An aspartate on a loop of the target, a bacterial Uma2 family endonuclease, meets a tyrosine, an arginine and a lysine of the starting nanobody. Nearby, a helix ending in leucine and phenylalanine faces the nanobody's CDR2. All structures and binding effects described here are model predictions, and experiments might show otherwise.

Target: MTQLIRLLDPFVRGHGLGEIFPGPIDILFGEGDYLEPDLVFVSAGDAHLVTDRGVEGPPDLIVEIVSPSTAARDRGLKRDRYRLFGVPEYWVVDPHASSVEVWHFADGADACQAFASEETLQWRPRPDGPALAIDVAELVGGR

Starting nanobody: QVQLQESGGGLVQPGGSLRLSCAASGTTVSESAMGWYRQAPGKERELVASINPIGFIFYAESVEGRFTISRDNVKNTLYLQMNSLKPEDTAMYYCRDKRYGSWGQGTQVTVSS

The two are predicted to dock like this:
Amino acid sequence: MTQLIRLLDPFVRGHGLGEIFPGPIDILFGEGDYLEPDLVFVSAGDAHLVTDRGVEGPPDLIVEIVSPSTAARDRGLKRDRYRLFGVPEYWVVDPHASSVEVWHFADGADACQAFASEETLQWRPRPDGPALAIDVAELVGGR
Amino acid sequence: QVQLQESGGGLVQPGGSLRLSCAASGTTVSESAMGWYRQAPGKERELVASINPIGFIFYAESVEGRFTISRDNVKNTLYLQMNSLKPEDTAMYYCRDKRYGSWGQGTQVTVSS
């Protein structure tokens, strides 16, 4: 969690892209349902979604940090719920597997890019904006 | 390719009403988080109203009770009904598909006496 904030927060603040919120934070989806992801990013244009009750709509990015006991659910049922709620980008950070899996749901429900610890993840919050190059080893190695 | 085309803007007196439409192609409006955004001169673009795939609706505080977002899944079209319009509602209004990050070209709404 701490490394995730340290890697992402300076980039989004430095470019005026939006705001990072570490968990616990409630994401409201309607029907009385909400989830508490480990980290969310809300773009500057969607700042109105952030209220006293939490985030009242899909953030631009949701990140879940998994353990062996939660990994199947976070890759399956939870991923499907975030897609159905309209979240465009979802990350599963797995410290035990030393990996990050990235879903961009515009590419399809099963479209996933997996990154090993020796690889670099490119994150572009806006399609026409700057990208952050993230050393996956730093992401999965920090707590 | 996602294409979004807004229409229905115009000049209206304070207290008047307008209905904006956003015809979509290359995407299905019921499967994306769809939103209306506005940008006044010299200001940043801001979310006004959104509807997610399961039908959850958000309104910015400044428009709640006056604006209504809706969609027609058969026509693949997003709507914004704007009632009780005020001069501060003057802006270029944009339709957005959040799944694809796509924007329309915008339609101008001007509220002036």

Numbering runs sequentially along each chain and follows no antibody scheme. Mutations are always in the binder, and each design is compared with the template, the best sequence up to that point.

The first design carries N52V in CDR2, where Asn52 rests against the target's Phe85. It is predicted to be a better binder than the starting template. Val52 touches target Pro58 as well as Phe85, and a nonpolar side chain probably suits these rings better than an amide. Binder Ile54 gains a backbone hydrogen bond to Leu84, and Tyr100 bonds to the backbone of Ala106, although some framework contacts are lost. N52V enters the template.

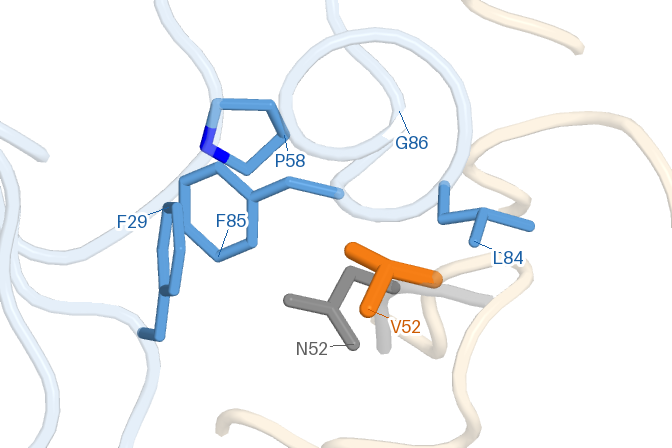
N52V beside target Pro58, Leu84 and Phe85, with the old side chain gray, the new one orange and target residues blue. Throughout, dashed lines are the polar contacts of just the one model drawn; the text goes by what most predictions agree on, which may be fewer bonds.

F56L/F58Y changes two CDR2 rings: Phe56 lies against target Phe29 and Glu31, and Phe58 against Glu56 and Gly57. The predicted consequence is impaired binding. Leu56 trades Glu31 for Phe85, while Tyr58 retains only Gly57. Poorer coverage of the target's glutamates may matter, but neither mutation can be singled out.

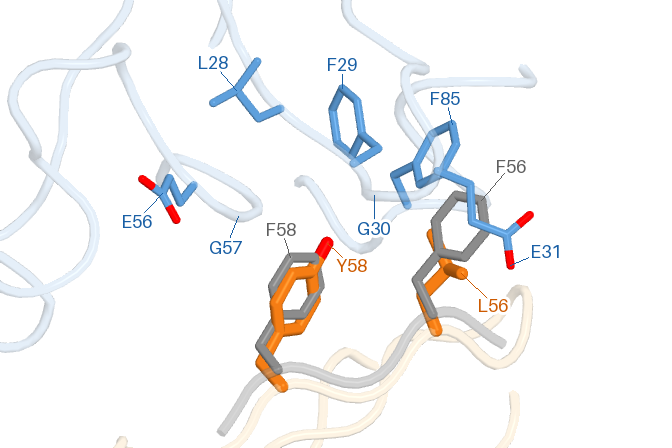
F56L/F58Y with target Phe29, Glu31, Glu56, Gly57 and Phe85.

F56Y adds a hydroxyl to the ring that contacts target Phe29 and Glu31. The modelled hold on the target is neither tighter nor looser. Tyr56 also reaches Gly30 and Phe85 and hydrogen-bonds to target Asp33, a bond that may only repay the cost of taking both groups out of water. The template keeps Phe56.

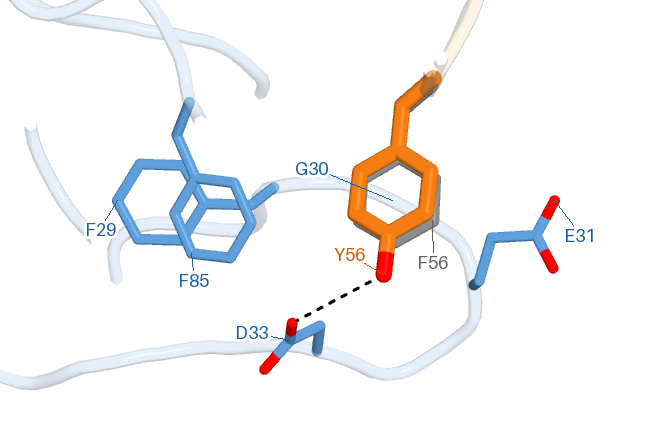
F56Y with target Phe29, Gly30, Glu31, Asp33 and Phe85.

F58K puts a positive charge in place of the ring lying on target Glu56 and Gly57. This design underperforms the template in predicted binding. Lys58 forms a salt bridge with Glu56 and touches Leu49, but leaves Gly57. In this setting the ion pair apparently does not make up for the ring.

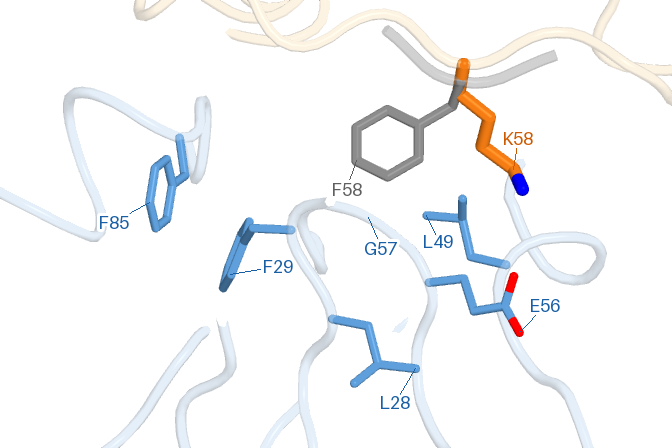
F58K with target Leu49, Glu56 and Gly57.

K98Q alters a CDR3 lysine that forms salt bridges with target Asp46 and Asp60, hydrogen-bonds to the backbone of Pro58 and lies against Pro88. By prediction, the design may well bind far less tightly than the template. No reliable binding arrangement emerges. Glutamine can donate hydrogen bonds but cannot offset two carboxylates, which suggests that the charge anchors the complex.

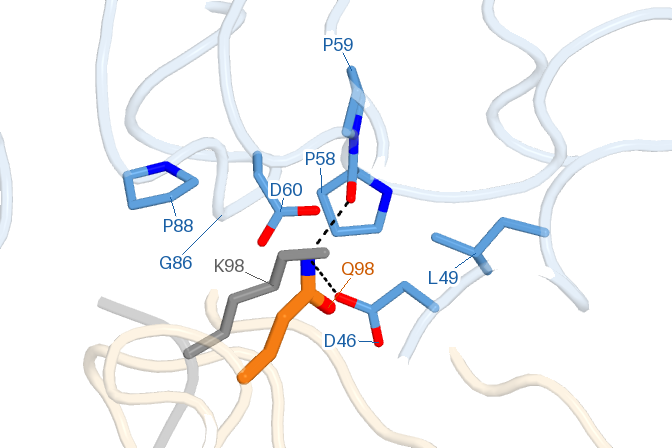
K98Q with target Asp46, Pro58, Asp60 and Pro88.

F58E introduces a negative charge where Phe58 meets target Glu56 and Gly57. The binder's computed grip is greatly loosened. Glu58 only grazes the target's Glu56, and repulsion between the two acids probably explains why it fares worse than lysine did.

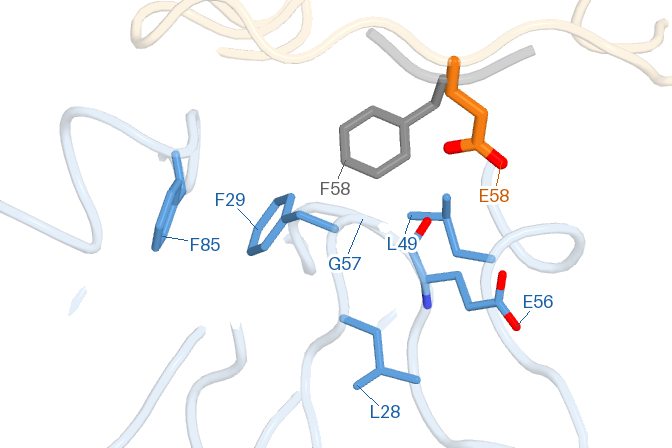
F58E with target Leu49, Glu56 and Gly57.

F56Y/R99F/G101D combines the earlier tyrosine with two CDR3 mutations. In the template, Phe56 contacts target Phe29 and Glu31, Arg99 lies on Phe105 and Ala106, and Gly101 skims Pro127. This design is a better predicted binder than the template. Phe99 keeps the arginine's partners and adds Arg83, Gly86, Val87 and Pro88, a largely nonpolar patch that should suit a ring. Asp101 settles against Pro127, and Tyr56 again bonds to Asp33. Since F56Y alone was neutral, the gain probably involves CDR3, though its two mutations are not separated. All three are carried forward.

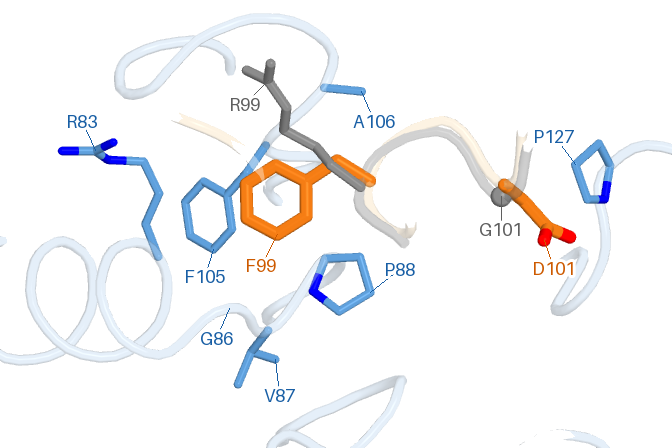
R99F and G101D with target Val87, Pro88, Phe105, Ala106 and Pro127.

V52A/F99Y shortens Val52, which touches target Pro58, Phe85 and Gly86, and adds a hydroxyl to Phe99, in the patch around Val87 and Phe105. A large impairment of binding is predicted. Ala52 retains only Phe85, while Tyr99 bonds to the backbone of Arg83 but loses Val87. Thinner nonpolar packing at either position could be responsible.

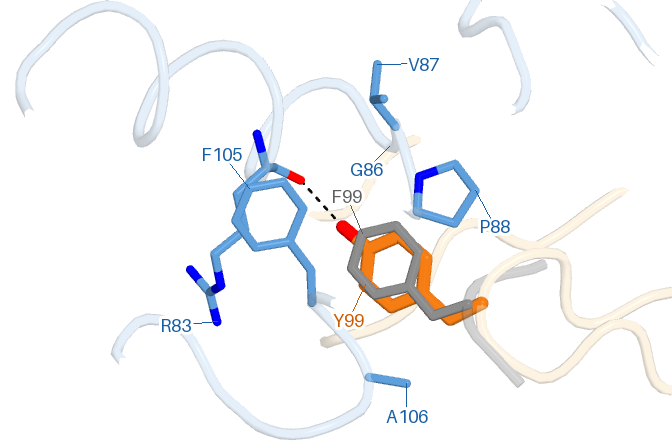
F99Y with target Arg83, Val87, Pro88 and Phe105.

F58K/Y100T replaces Phe58, now against target Phe29, Glu56, Gly57 and Pro58, and Tyr100, which rests on Ala106 and bonds to its backbone. The predicted hold on the target is tighter. Yet Lys58 merely brushes Leu49 and Glu56, Thr100 hardly reaches Ala106 and Pro127, and binder Val52 loses Pro58. The contacts do not explain the gain. F58K alone was unfavorable in an earlier template, so either Y100T or the changed surroundings may matter. Both mutations join the template.

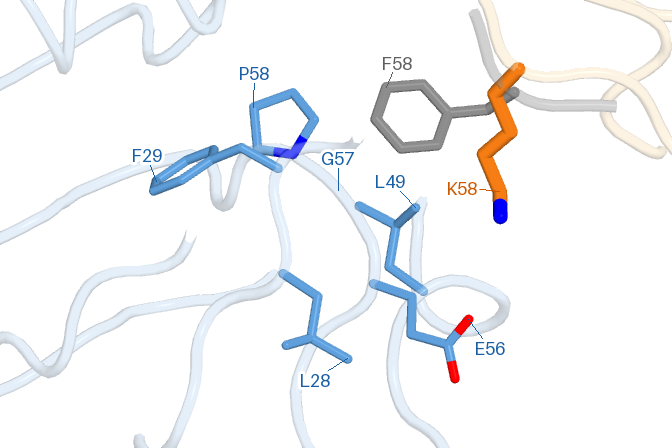
F58K with target Phe29, Leu49, Glu56, Gly57 and Pro58.

P53A/I54F acts at the end of the target helix, where binder Pro53 touches Leu84, and Ile54 contacts Leu84 and Phe85 and makes the backbone hydrogen bond. The design falls far short of the template in computed binding. Both new residues keep these contacts, but binder Tyr56 loses Glu31 and Asp33, including its hydrogen bond. Removing the rigid proline or adding a bulky ring may shift CDR2.

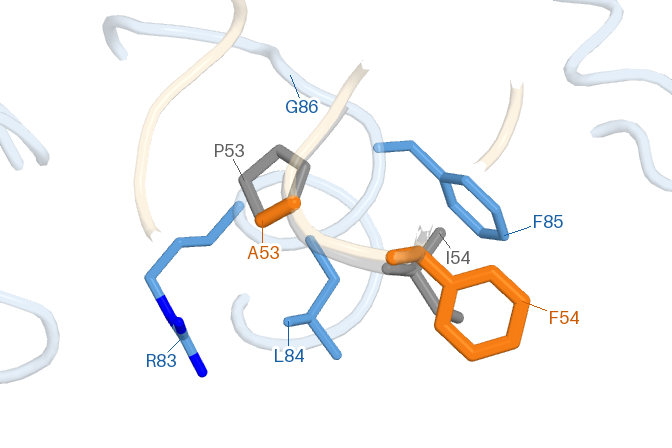
P53A/I54F with target Arg83, Leu84, Phe85 and Gly86.

A33P changes the CDR1 alanine that sits on target Gly86. The model suggests this design may well bind less tightly than the template. Pro33 still touches Gly86, and binder Val52 regains Pro58, so the contacts offer no explanation. Proline's constraint on the backbone is one possibility.

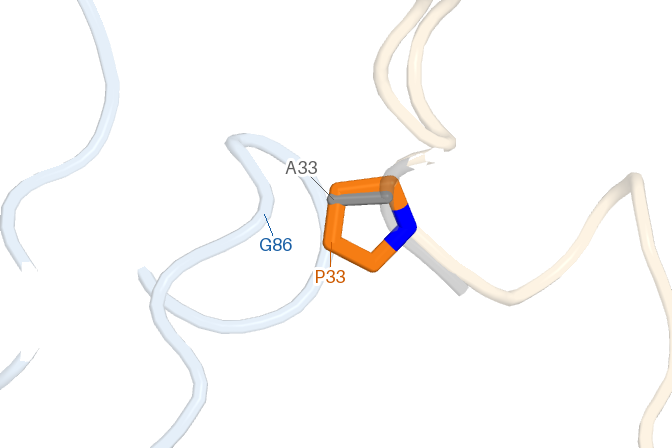
A33P beside target Gly86.

P53F/I54V/K98W alters the two CDR2 residues on target Leu84, along with the lysine bridging Asp46 and Asp60. The predicted grip is loosened sharply, and the model cannot place the binder with confidence. Loss of the lysine's charge is a likely cause, given K98Q, although the CDR2 mutations may contribute.

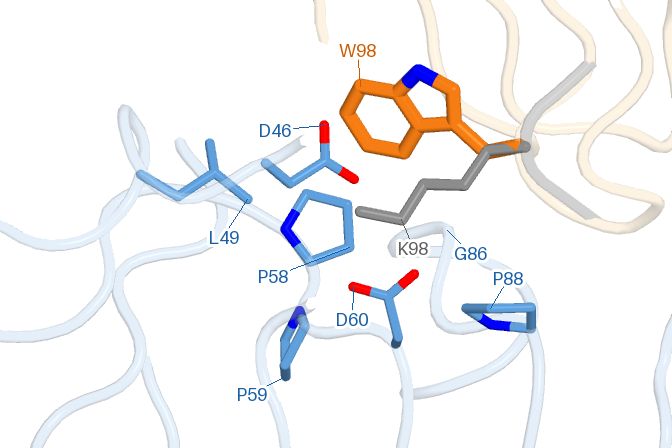
K98W laid onto the template's pose, with target Asp46, Pro58, Asp60 and Pro88.

V52N/Y56K/F99R replaces Val52 on target Phe85 and Gly86, Tyr56 at Asp33, and Phe99 in the Val87 patch. The design is predicted to be a far worse binder than the template, with no dependable docking position. Asn52 and Arg99 were both compatible with binding in the starting model, so the collapse may reflect Lys56 or the combined loss of nonpolar surface in this altered template.

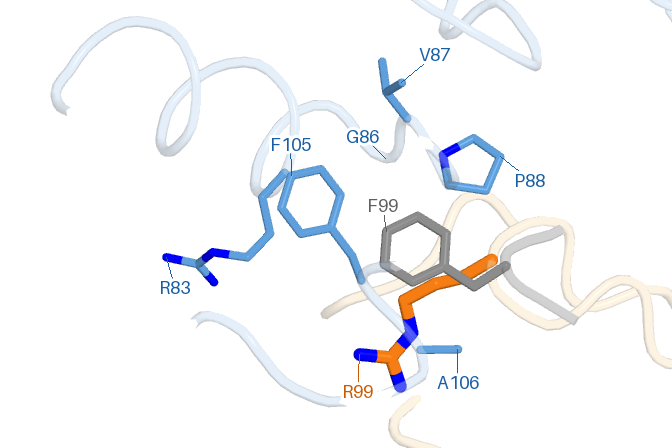
F99R with target Val87, Pro88, Phe105 and Ala106.

V52T/Y56H/K98N changes the valine on target Phe85, the tyrosine bonded to Asp33, and the lysine between Asp46 and Asp60. Severe impairment follows in the prediction, and the binder's placement is again uncertain. A neutral amide at 98 fared similarly on its own, so the effects of Thr52 and His56 cannot be judged.

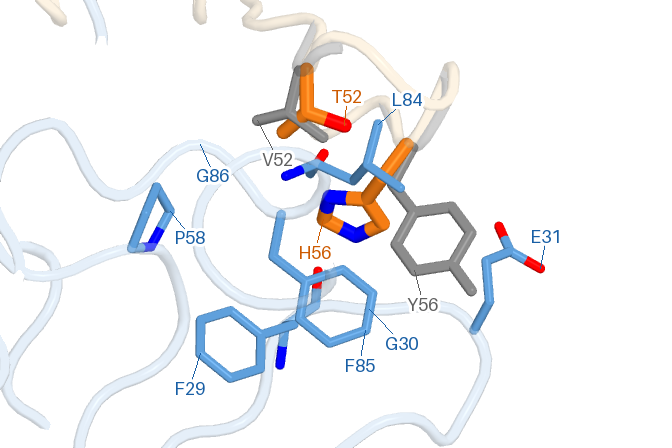
V52T and Y56H laid onto the template's pose, with target Phe29, Glu31, Pro58 and Phe85.

I54V/F99Y/D101N modifies Ile54 on target Leu84 and Phe85, Phe99 in its nonpolar patch, and Asp101, which in this template touches Pro127 and forms a salt bridge with Arg126. The modelled hold is looser. Val54 keeps its contacts, and Tyr99 keeps the patch while bonding to the backbone of Arg83. Asn101 stays on Pro127 but loses the salt bridge, a plausible cause that this combination does not isolate.

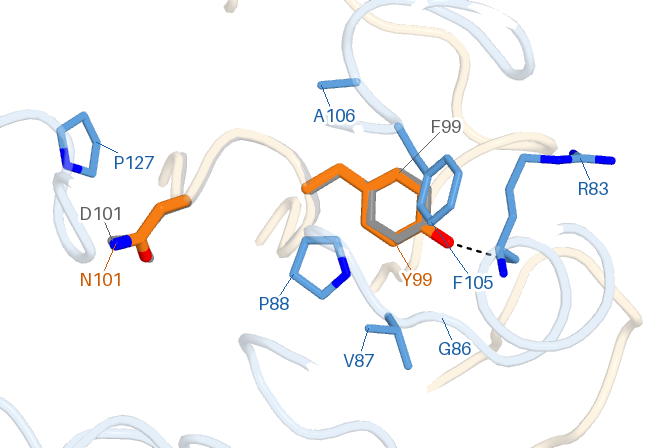
F99Y and D101N with target Arg83, Val87, Phe105 and Pro127.

The best design overall carries N52V/F56Y/F58K/R99F/Y100T/G101D. It is predicted to bind far better than the starting nanobody, through a confidently modelled interface.

Final nanobody: QVQLQESGGGLVQPGGSLRLSCAASGTTVSESAMGWYRQAPGKERELVASIVPIGYIKYAESVEGRFTISRDNVKNTLYLQMNSLKPEDTAMYYCRDKFTDSWGQGTQVTVSS

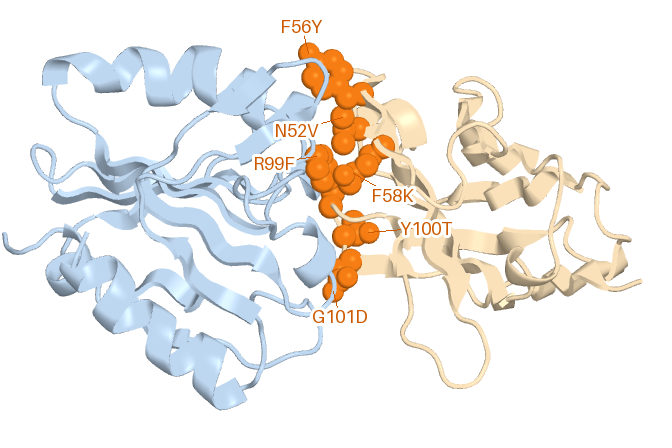
The final complex, with the target pale blue, the binder pale orange and side chains that differ from the start as orange spheres.

The predictions favor, above all, a lysine at binder position 98 between target Asp46 and Asp60, with binder Arg96 and Tyr37 also engaging Asp46. Against the target's Leu84 to Gly86 stretch, they favor compact nonpolar residues: Ala33, Val52, Pro53 and Ile54, the last with its backbone hydrogen bond. Position 56 suits phenylalanine or tyrosine. With evidence only from combined mutations, they also favor phenylalanine at 99 for the patch around target Val87, Pro88 and Phe105, and aspartate at 101 near Arg126. Positions 58 and 100 contribute little direct contact in the final model, and the value of lysine at 58 depends on context. The changes to avoid are an uncharged residue at 98, an acid at 58 facing target Glu56, proline at 33, and joint replacement of Pro53 and Ile54.